# Shaping a minibinder against a Deinococcus nucleotide hydrolase

The target is an oxidized purine nucleoside triphosphate hydrolase from Deinococcus: MKRCAVLLPTDGKRVLLGLKKRGFGQGKIVELGGKIEPGESPDDTARRELHEESNLQALDTHAAGEVIFEFSARPDLNLHVFVFVTHRWEGVPCESDEIAPEWFETAALPYARMWADAPHWLPQVLRGEQVKYRFVFADDGETIAQITLLEEHAH

The starting minibinder has 77 residues: GNYASAALQLEGDGDPEFQKQYDKYEKVMKKRFKEKGYKSADQISDEELQRLAKENNIKFDKMELRIFAKDIHQQMQ

This is the structural model for those sequences.
Amino acid sequence: MKRCAVLLPTDGKRVLLGLKKRGFGQGKIVELGGKIEPGESPDDTARRELHEESNLQALDTHAAGEVIFEFSARPDLNLHVFVFVTHRWEGVPCESDEIAPEWFETAALPYARMWADAPHWLPQVLRGEQVKYRFVFADDGETIAQITLLEEHAH
Amino acid sequence: GNYASAALQLEGDGDPEFQKQYDKYEKVMKKRFKEKGYKSADQISDEELQRLAKENNIKFDKMELRIFAKDIHQQMQ
């Protein structure tokens, strides 16, 4: 299963997201993050990707949960996303070749410009809640066949 | 519904061959949408998407062709 991490800089009123500048998803507002590289923890990835995409160096990170996407027709696309929040950072947001960082008000998130998964988990994370969801998709890759709330205390 | 879209975006980022295929498909589909003037990407059939891909040596599967076509059409609006 492919593994990714995202890091959300927020002060409770605003959150830093990114405008995708080119390729698939151009024009969408996305969370800042990317694929976990060999030898990285999810926290390592979250910090590295935030810096690469926005110039920010996170001074703290808080695990905010996990989202699992499973695709019956394309199990090679199965994705495990580790979600982090930072409340403290250094630097000023700076545009990269792929992403233009933007601040958004947490009370008015631009869901019409985002991928459709964000409304299912992003509000909880920004309220300081943990998210643990598993989505299973049907053969068309769009129809949700199953949603499972994962237990925090699996034992 | 577009959880597959988020997964495909993450798969494609940092993969030069995926990006090359996507750029080729984007050019083909922008031309086709301009020629036909479709108001929605749903107006082009899966059979036509597969035919266009085959004619242009694009290796995406049926799901990828549809999801990318929707994204490209939306970008043109």

The binder's opening loop and first helix sit against a largely hydrophobic site that includes target F69, F71, L77, L79 and W115. Binder helices 1, 2 and 4 all meet target F24, in a loop, while target K2, K20, R74 and E142 offer salt bridges.

Every structure and verdict here comes from computation, with no affinity measured. Each step mutates the template, meaning the best design so far.

## 1. What happens when three packing residues change together?

The mutations are A to I at position 7, Y to H at position 22 and I to V at position 67. Binder A7 touches target F71, Y22 lies against target G23 and F24, and I67 also meets F24.

Predicted affinity is lower, and the variant has no reliable pose. Crowding at position 7 or thinner cover for target F24 could be responsible.

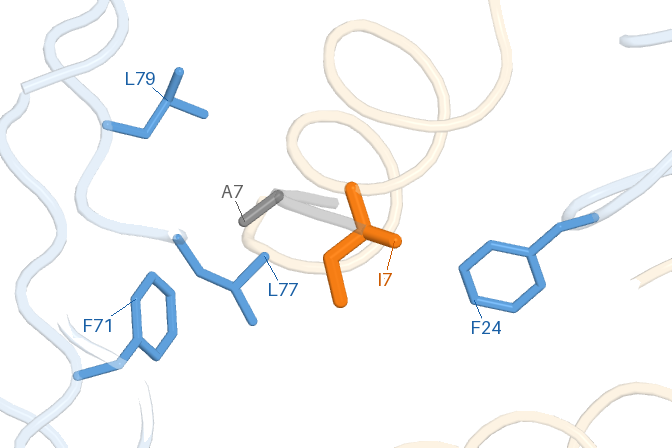
A7I overlaid on the template's pose near target F24, F71, L77 and L79, with the old side chain gray, the new one orange and target residues blue. Each close-up shows one of several predicted models, with close polar atoms joined by dashes; a bond that most other predictions lack is treated as absent in the text.

## 2. Does position 3 need its ring?

This step changes G to E at position 1 and Y to L at position 3. Binder G1 grazes target A116 and E142. Y3 contacts target F69, A116, D117, F137 and I144, and hydrogen-bonds to H120.

Predicted binding is unchanged. Binder E1 only brushes target E142, while L3 loses F69 and H120 but keeps the rest, suggesting that an aliphatic side chain can serve here.

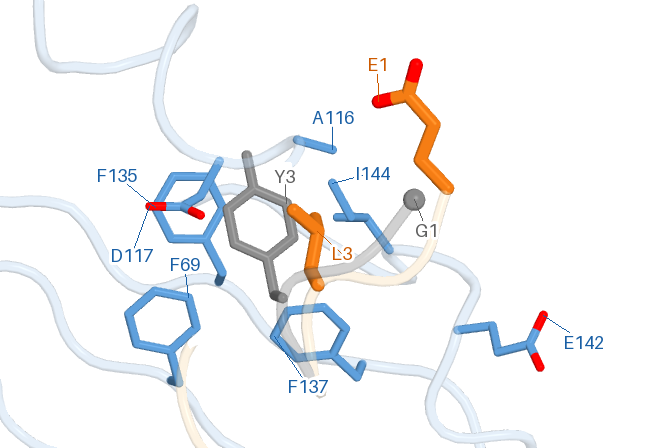
Y3L and G1E with target F69, A116, D117, F137 and E142.

## 3. How does a charge fare at position 3?

Here the binder takes Y to R at position 3, beside target D117, and F to M at position 68, which rests on target F24.

Predicted affinity stays about level. Binder R3 forms a salt bridge with target D117, perhaps offsetting lost contacts with A116, H120 and I144. M68 still reaches target F24.

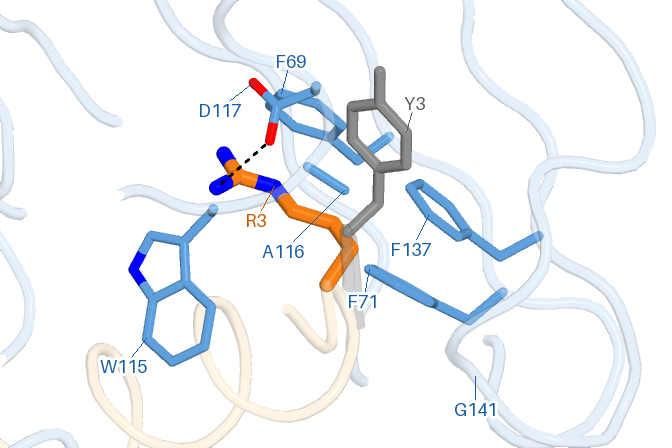
Y3R with target F69, F71, D117 and F137.

## 4. What do three small trims do?

They are Y to F at position 3, I to V at position 67 and Q to N at position 74. Binder Y3 offers its hydroxyl near target H120, I67 touches target F24, and Q74 skims target K28.

Predicted binding is reduced. Binder F3 retains only target F69, V67 stays on F24, and N74 has no lasting contact. Steps 2 and 3 tolerate losing the H120 hydrogen bond, so the missing hydroxyl alone is an unlikely explanation.

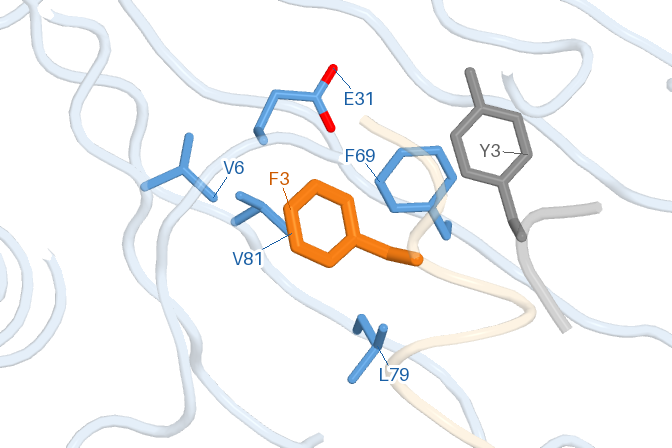
Y3F, with the old binder overlaid on the new pose, near target V6, F69, L79 and V81.

## 5. How much does the charge at position 13 matter?

D to N at position 13 neutralizes the binder's salt-bridge partner for target K20.

The change makes little difference to predicted affinity. Binder N13 hydrogen-bonds to the backbone of target G33, and L10 trades target L79 for V6 and G33. The bridge appears replaceable.

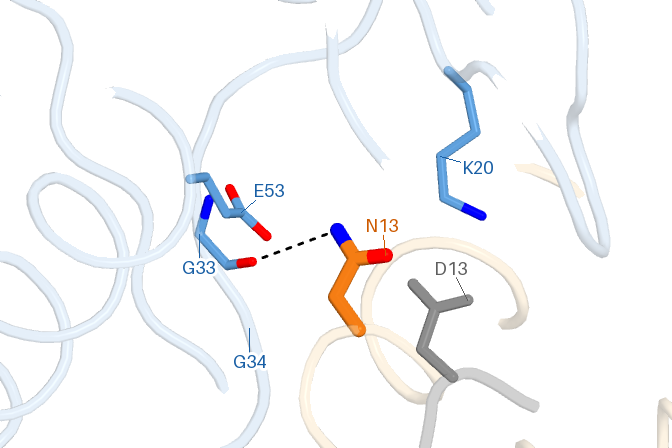
D13N with target K20, G33, G34 and E53.

## 6. What if position 11 reverses its charge?

The mutation is E to K at position 11. Binder E11 touches target L77 and pairs with K2, but also lies near the acidic D76.

Again, predicted binding is unchanged. Binder K11 pairs with target D76 but approaches R74. In this mixed neighborhood, either charge seems to bring both attraction and repulsion.

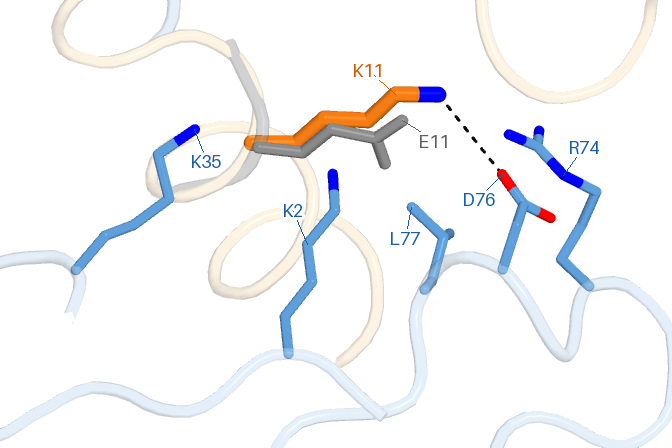
E11K with target K2, R74, D76 and L77.

## 7. Does a longer amide matter at position 2?

N to Q at position 2 extends a binder loop residue that only grazes target W115 and E142.

Predicted affinity is higher, and this becomes the template. Binder Q2 remains peripheral, but A7 gains target F69 and L79, and I67 gains G141, while some hydrogen bonds elsewhere disappear. The benefit may come from a shift in seating, since Q2's own contacts explain little.

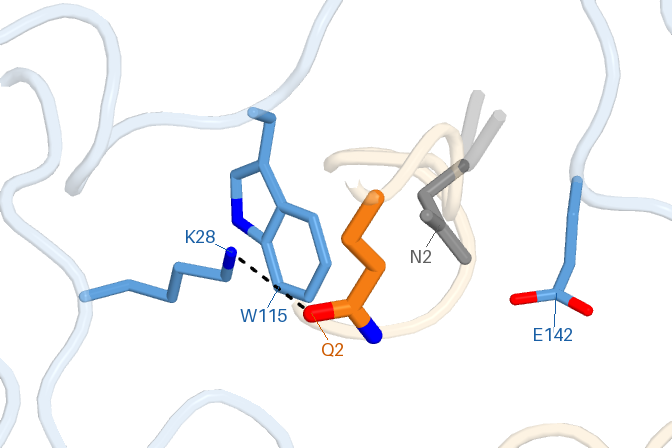
N2Q, with the old binder overlaid on the new pose, near target K28, W115 and E142.

## 8. Can a residue away from the interface contribute?

Q to E at position 50 adds a charge to binder helix 3, where the glutamine makes no stable target contact.

Predicted binding holds steady. Binder E50 is equally detached from the target, which probably explains the indifference.

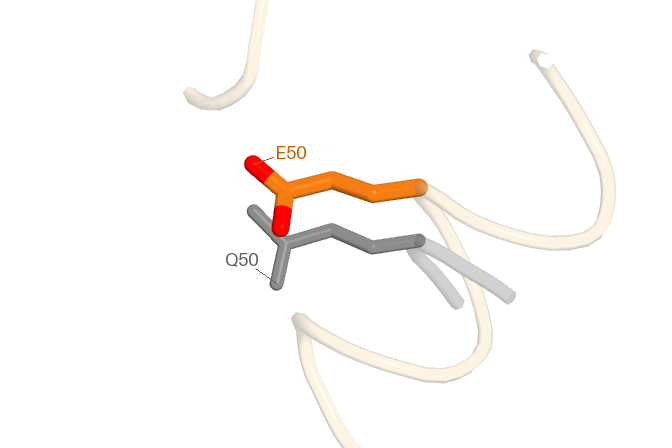
Q50E, with no target residue near enough to draw.

## 9. How do three conservative swaps add up?

The binder receives D to E at position 13, E to D at position 64 and F to Y at position 68. The original residues meet target K20, R74 and F24, respectively.

Predicted affinity is much lower. Binder D64 and Y68 keep their partners, but E13 leaves target K20 and sits near the acidic E49 and E53. Because step 5 tolerates losing that bridge, repulsion is a likelier cause, though no mutation is isolated.

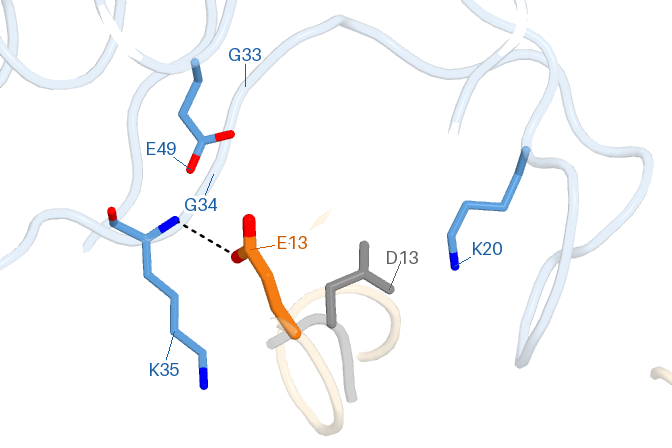
D13E with target K20, G33, K35 and E49.

## 10. What suits the face against the target's strands?

The mutations are L to M at position 10 and E to V at position 11. Binder L10 touches target C4 and L79, while E11 contacts target K2, K35 and L77.

Predicted binding is improved, and both mutations carry forward. Binder M10 additionally reaches target V81, and V11 lies against K2 and L79. Nonpolar packing may suit this surface better than a salt bridge, but the credit belongs to the pair.

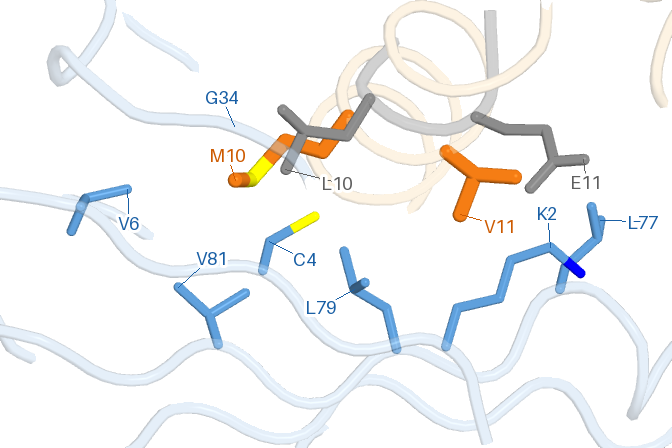
L10M and E11V with target K2, C4, L79 and V81.

## 11. Can other polar residues sit beside target F24?

This step makes S to N at position 5 and Y to D at position 22. Binder S5 touches target F24 and W115, and Y22 covers target G23 and F24.

Predicted binding is sharply reduced, with no dependable pose. Replacing a ring with a carboxylate beside a hydrophobic residue is plausibly costly, although binder N5 may contribute too.

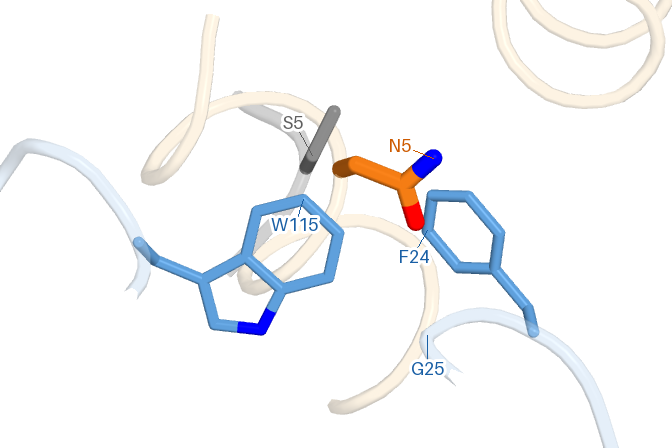
S5N overlaid on the template's pose near target F24, G25 and W115.

## 12. What if bulk moves along the binder's first residues?

The changes are Y to V at position 3, A to I at position 4 and A to F at position 7. Binder Y3 spans target A116, D117, H120 and nearby hydrophobic residues. A4 touches target F71, F137 and G141, and A7 meets F69, F71 and L79.

The result is far lower predicted affinity. Binder V3 and I4 now touch target W115, while F7 reaches V6, V81 and W121. Neither former alanine position retains target F71, suggesting that the bulk displaces the helix.

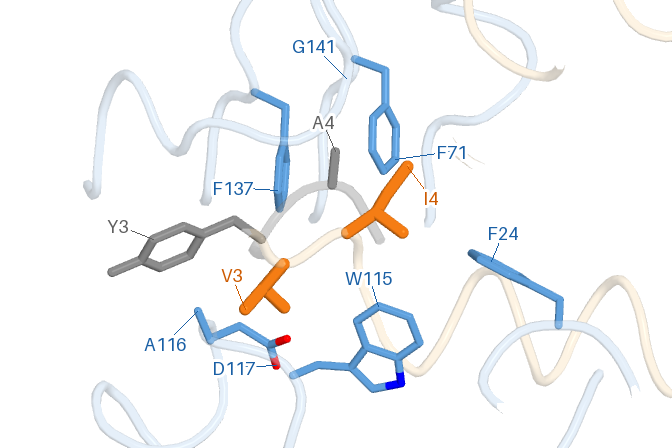
Y3V and A4I with target F24, F71, W115, A116 and G141.

## 13. How does valine at position 3 fare in different company?

Y to V at position 3 now comes with L to I at position 8 and Q to E at position 43. Binder Y3 has its broad contacts around target A116 and F137, L8 touches target F24 and L77, and Q43 has no steady partner.

Predicted affinity is higher, so all three enter the template. Binder V3 touches just target A116 and E142, and E43 stays clear. I8 adds target F71, a plausible but unisolated source of the gain.

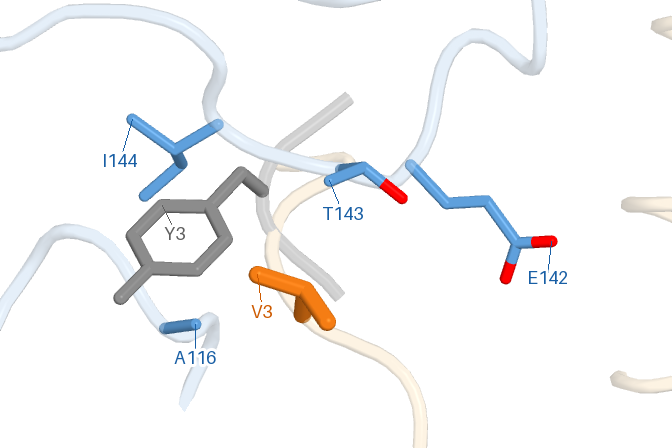
Y3V, with the old binder overlaid on the new pose, near target A116, E142, T143 and I144.

## 14. What does restoring the tyrosine do?

V to Y at position 3 accompanies Q to E at position 50. Binder V3 rests on target A116 and E142, and Q50 is off the interface.

Predicted binding is essentially unchanged. Binder Y3 touches only target E142, and E50 finds no partner. This suggests that valine is not the main reason for the previous gain.

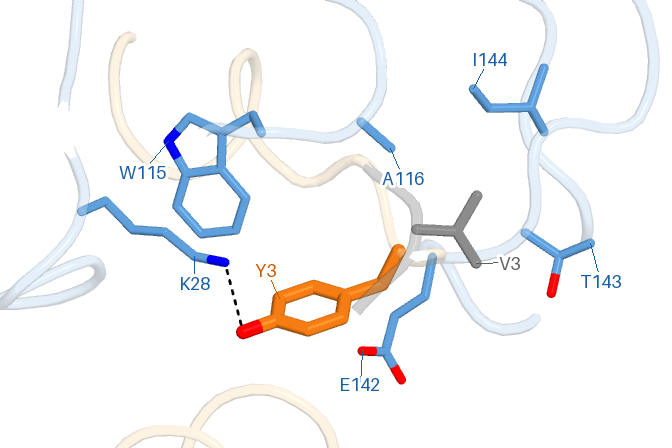
V3Y with target W115, A116, E142 and I144.

## 15. How much does one methyl group count?

A to G at position 7 removes the binder side chain nestled among target F69, F71 and L79.

Predicted affinity falls. Binder G7 loses target F71 and scarcely reaches the other two. The methyl probably fills a small hollow, and glycine may also loosen the helix.

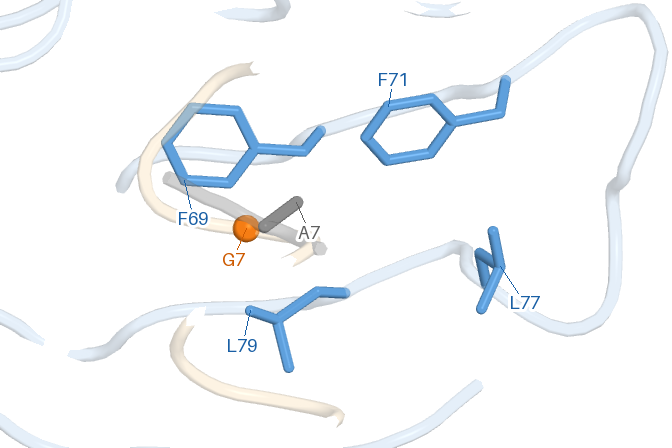
A7G with target F69, F71, L77 and L79.

## 16. How adaptable are the contacts from helices 2 and 4?

The mutations are Y to F at position 22, M to A at position 63 and D to Q at position 71. Binder Y22 touches target G23 and F24, and M63 contacts target R74, D140 and G141. Binder D71 meets target F24 and hydrogen-bonds to the G25 backbone.

Predicted binding is greatly reduced. Binder F22 keeps its contacts and Q71 adds a hydrogen bond to the target G23 backbone. However, A63 loses touch, and I67 leaves target G141 and E142. Lost helix 4 packing may be the main cost.

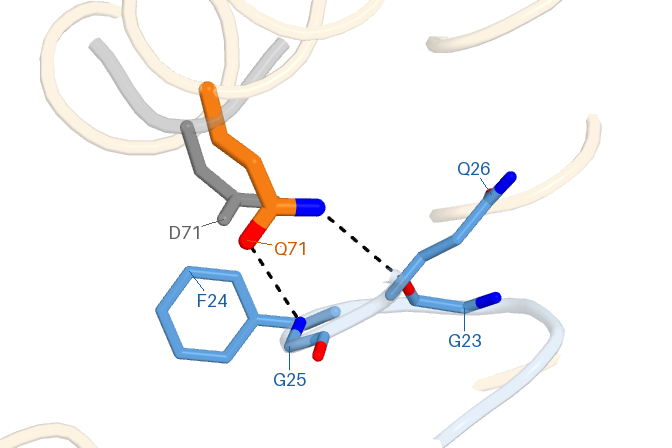
D71Q with target G23, F24, G25 and Q26.

## 17. Is there room for longer side chains in helix 1?

This step combines A to L at position 6, A to Q at position 7 and Y to H at position 22. Binder A6 touches target F69 and W115, A7 sits among F69, F71 and L79, and Y22 covers G23 and F24.

Predicted affinity is much lower, and no trustworthy pose emerges. Crowding and a buried amide are plausible causes, but binder H22, also present in step 1, could share the blame.

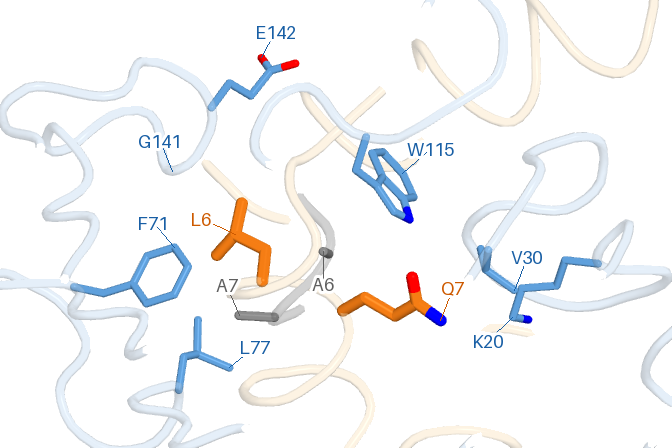
A7Q and A6L overlaid on the template's pose near target K20, V30, F71, L77 and W115.

## What this target wants

The best design is the one from step 13: GQVASAAIQMVGDGDPEFQKQYDKYEKVMKKRFKEKGYKSADEISDEELQRLAKENNIKFDKMELRIFAKDIHQQMQ

It carries N2Q, Y3V, L8I, L10M, E11V and Q43E. Its predicted affinity is far higher than the starting design's, and its interface is confidently modelled.

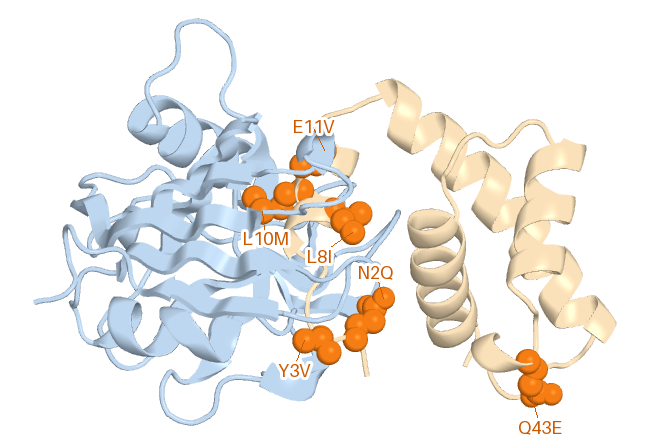
The final complex, with the target pale blue, the binder pale orange and side chains that differ from the start as orange spheres.

The predictions favor a closely fitted, largely nonpolar helix 1. Binder position 7 prefers alanine against target F69, F71 and L79: glycine lowers predicted affinity, as does every combination with a larger residue there. Positions 4 and 6 are safest kept small. I8, M10 and V11 supply hydrophobic packing, and Q2 is favored in the preceding loop.

Around target F24, the models support retaining binder Y22, I67 and D71, with a large hydrophobic residue at position 68. Binder M63 appears to anchor helix 4 near target R74 and G141, flanked by acidic D61 and E64. These preferences rest on combined mutations and modelled contacts, so they are less certain.

Binder positions 3 and 50 are comparatively forgiving, and position 13 accepts D or N. The predictions argue against crowding the small residues of helix 1, stripping side chains from the main packing surfaces, or extending an acid toward target E49 and E53.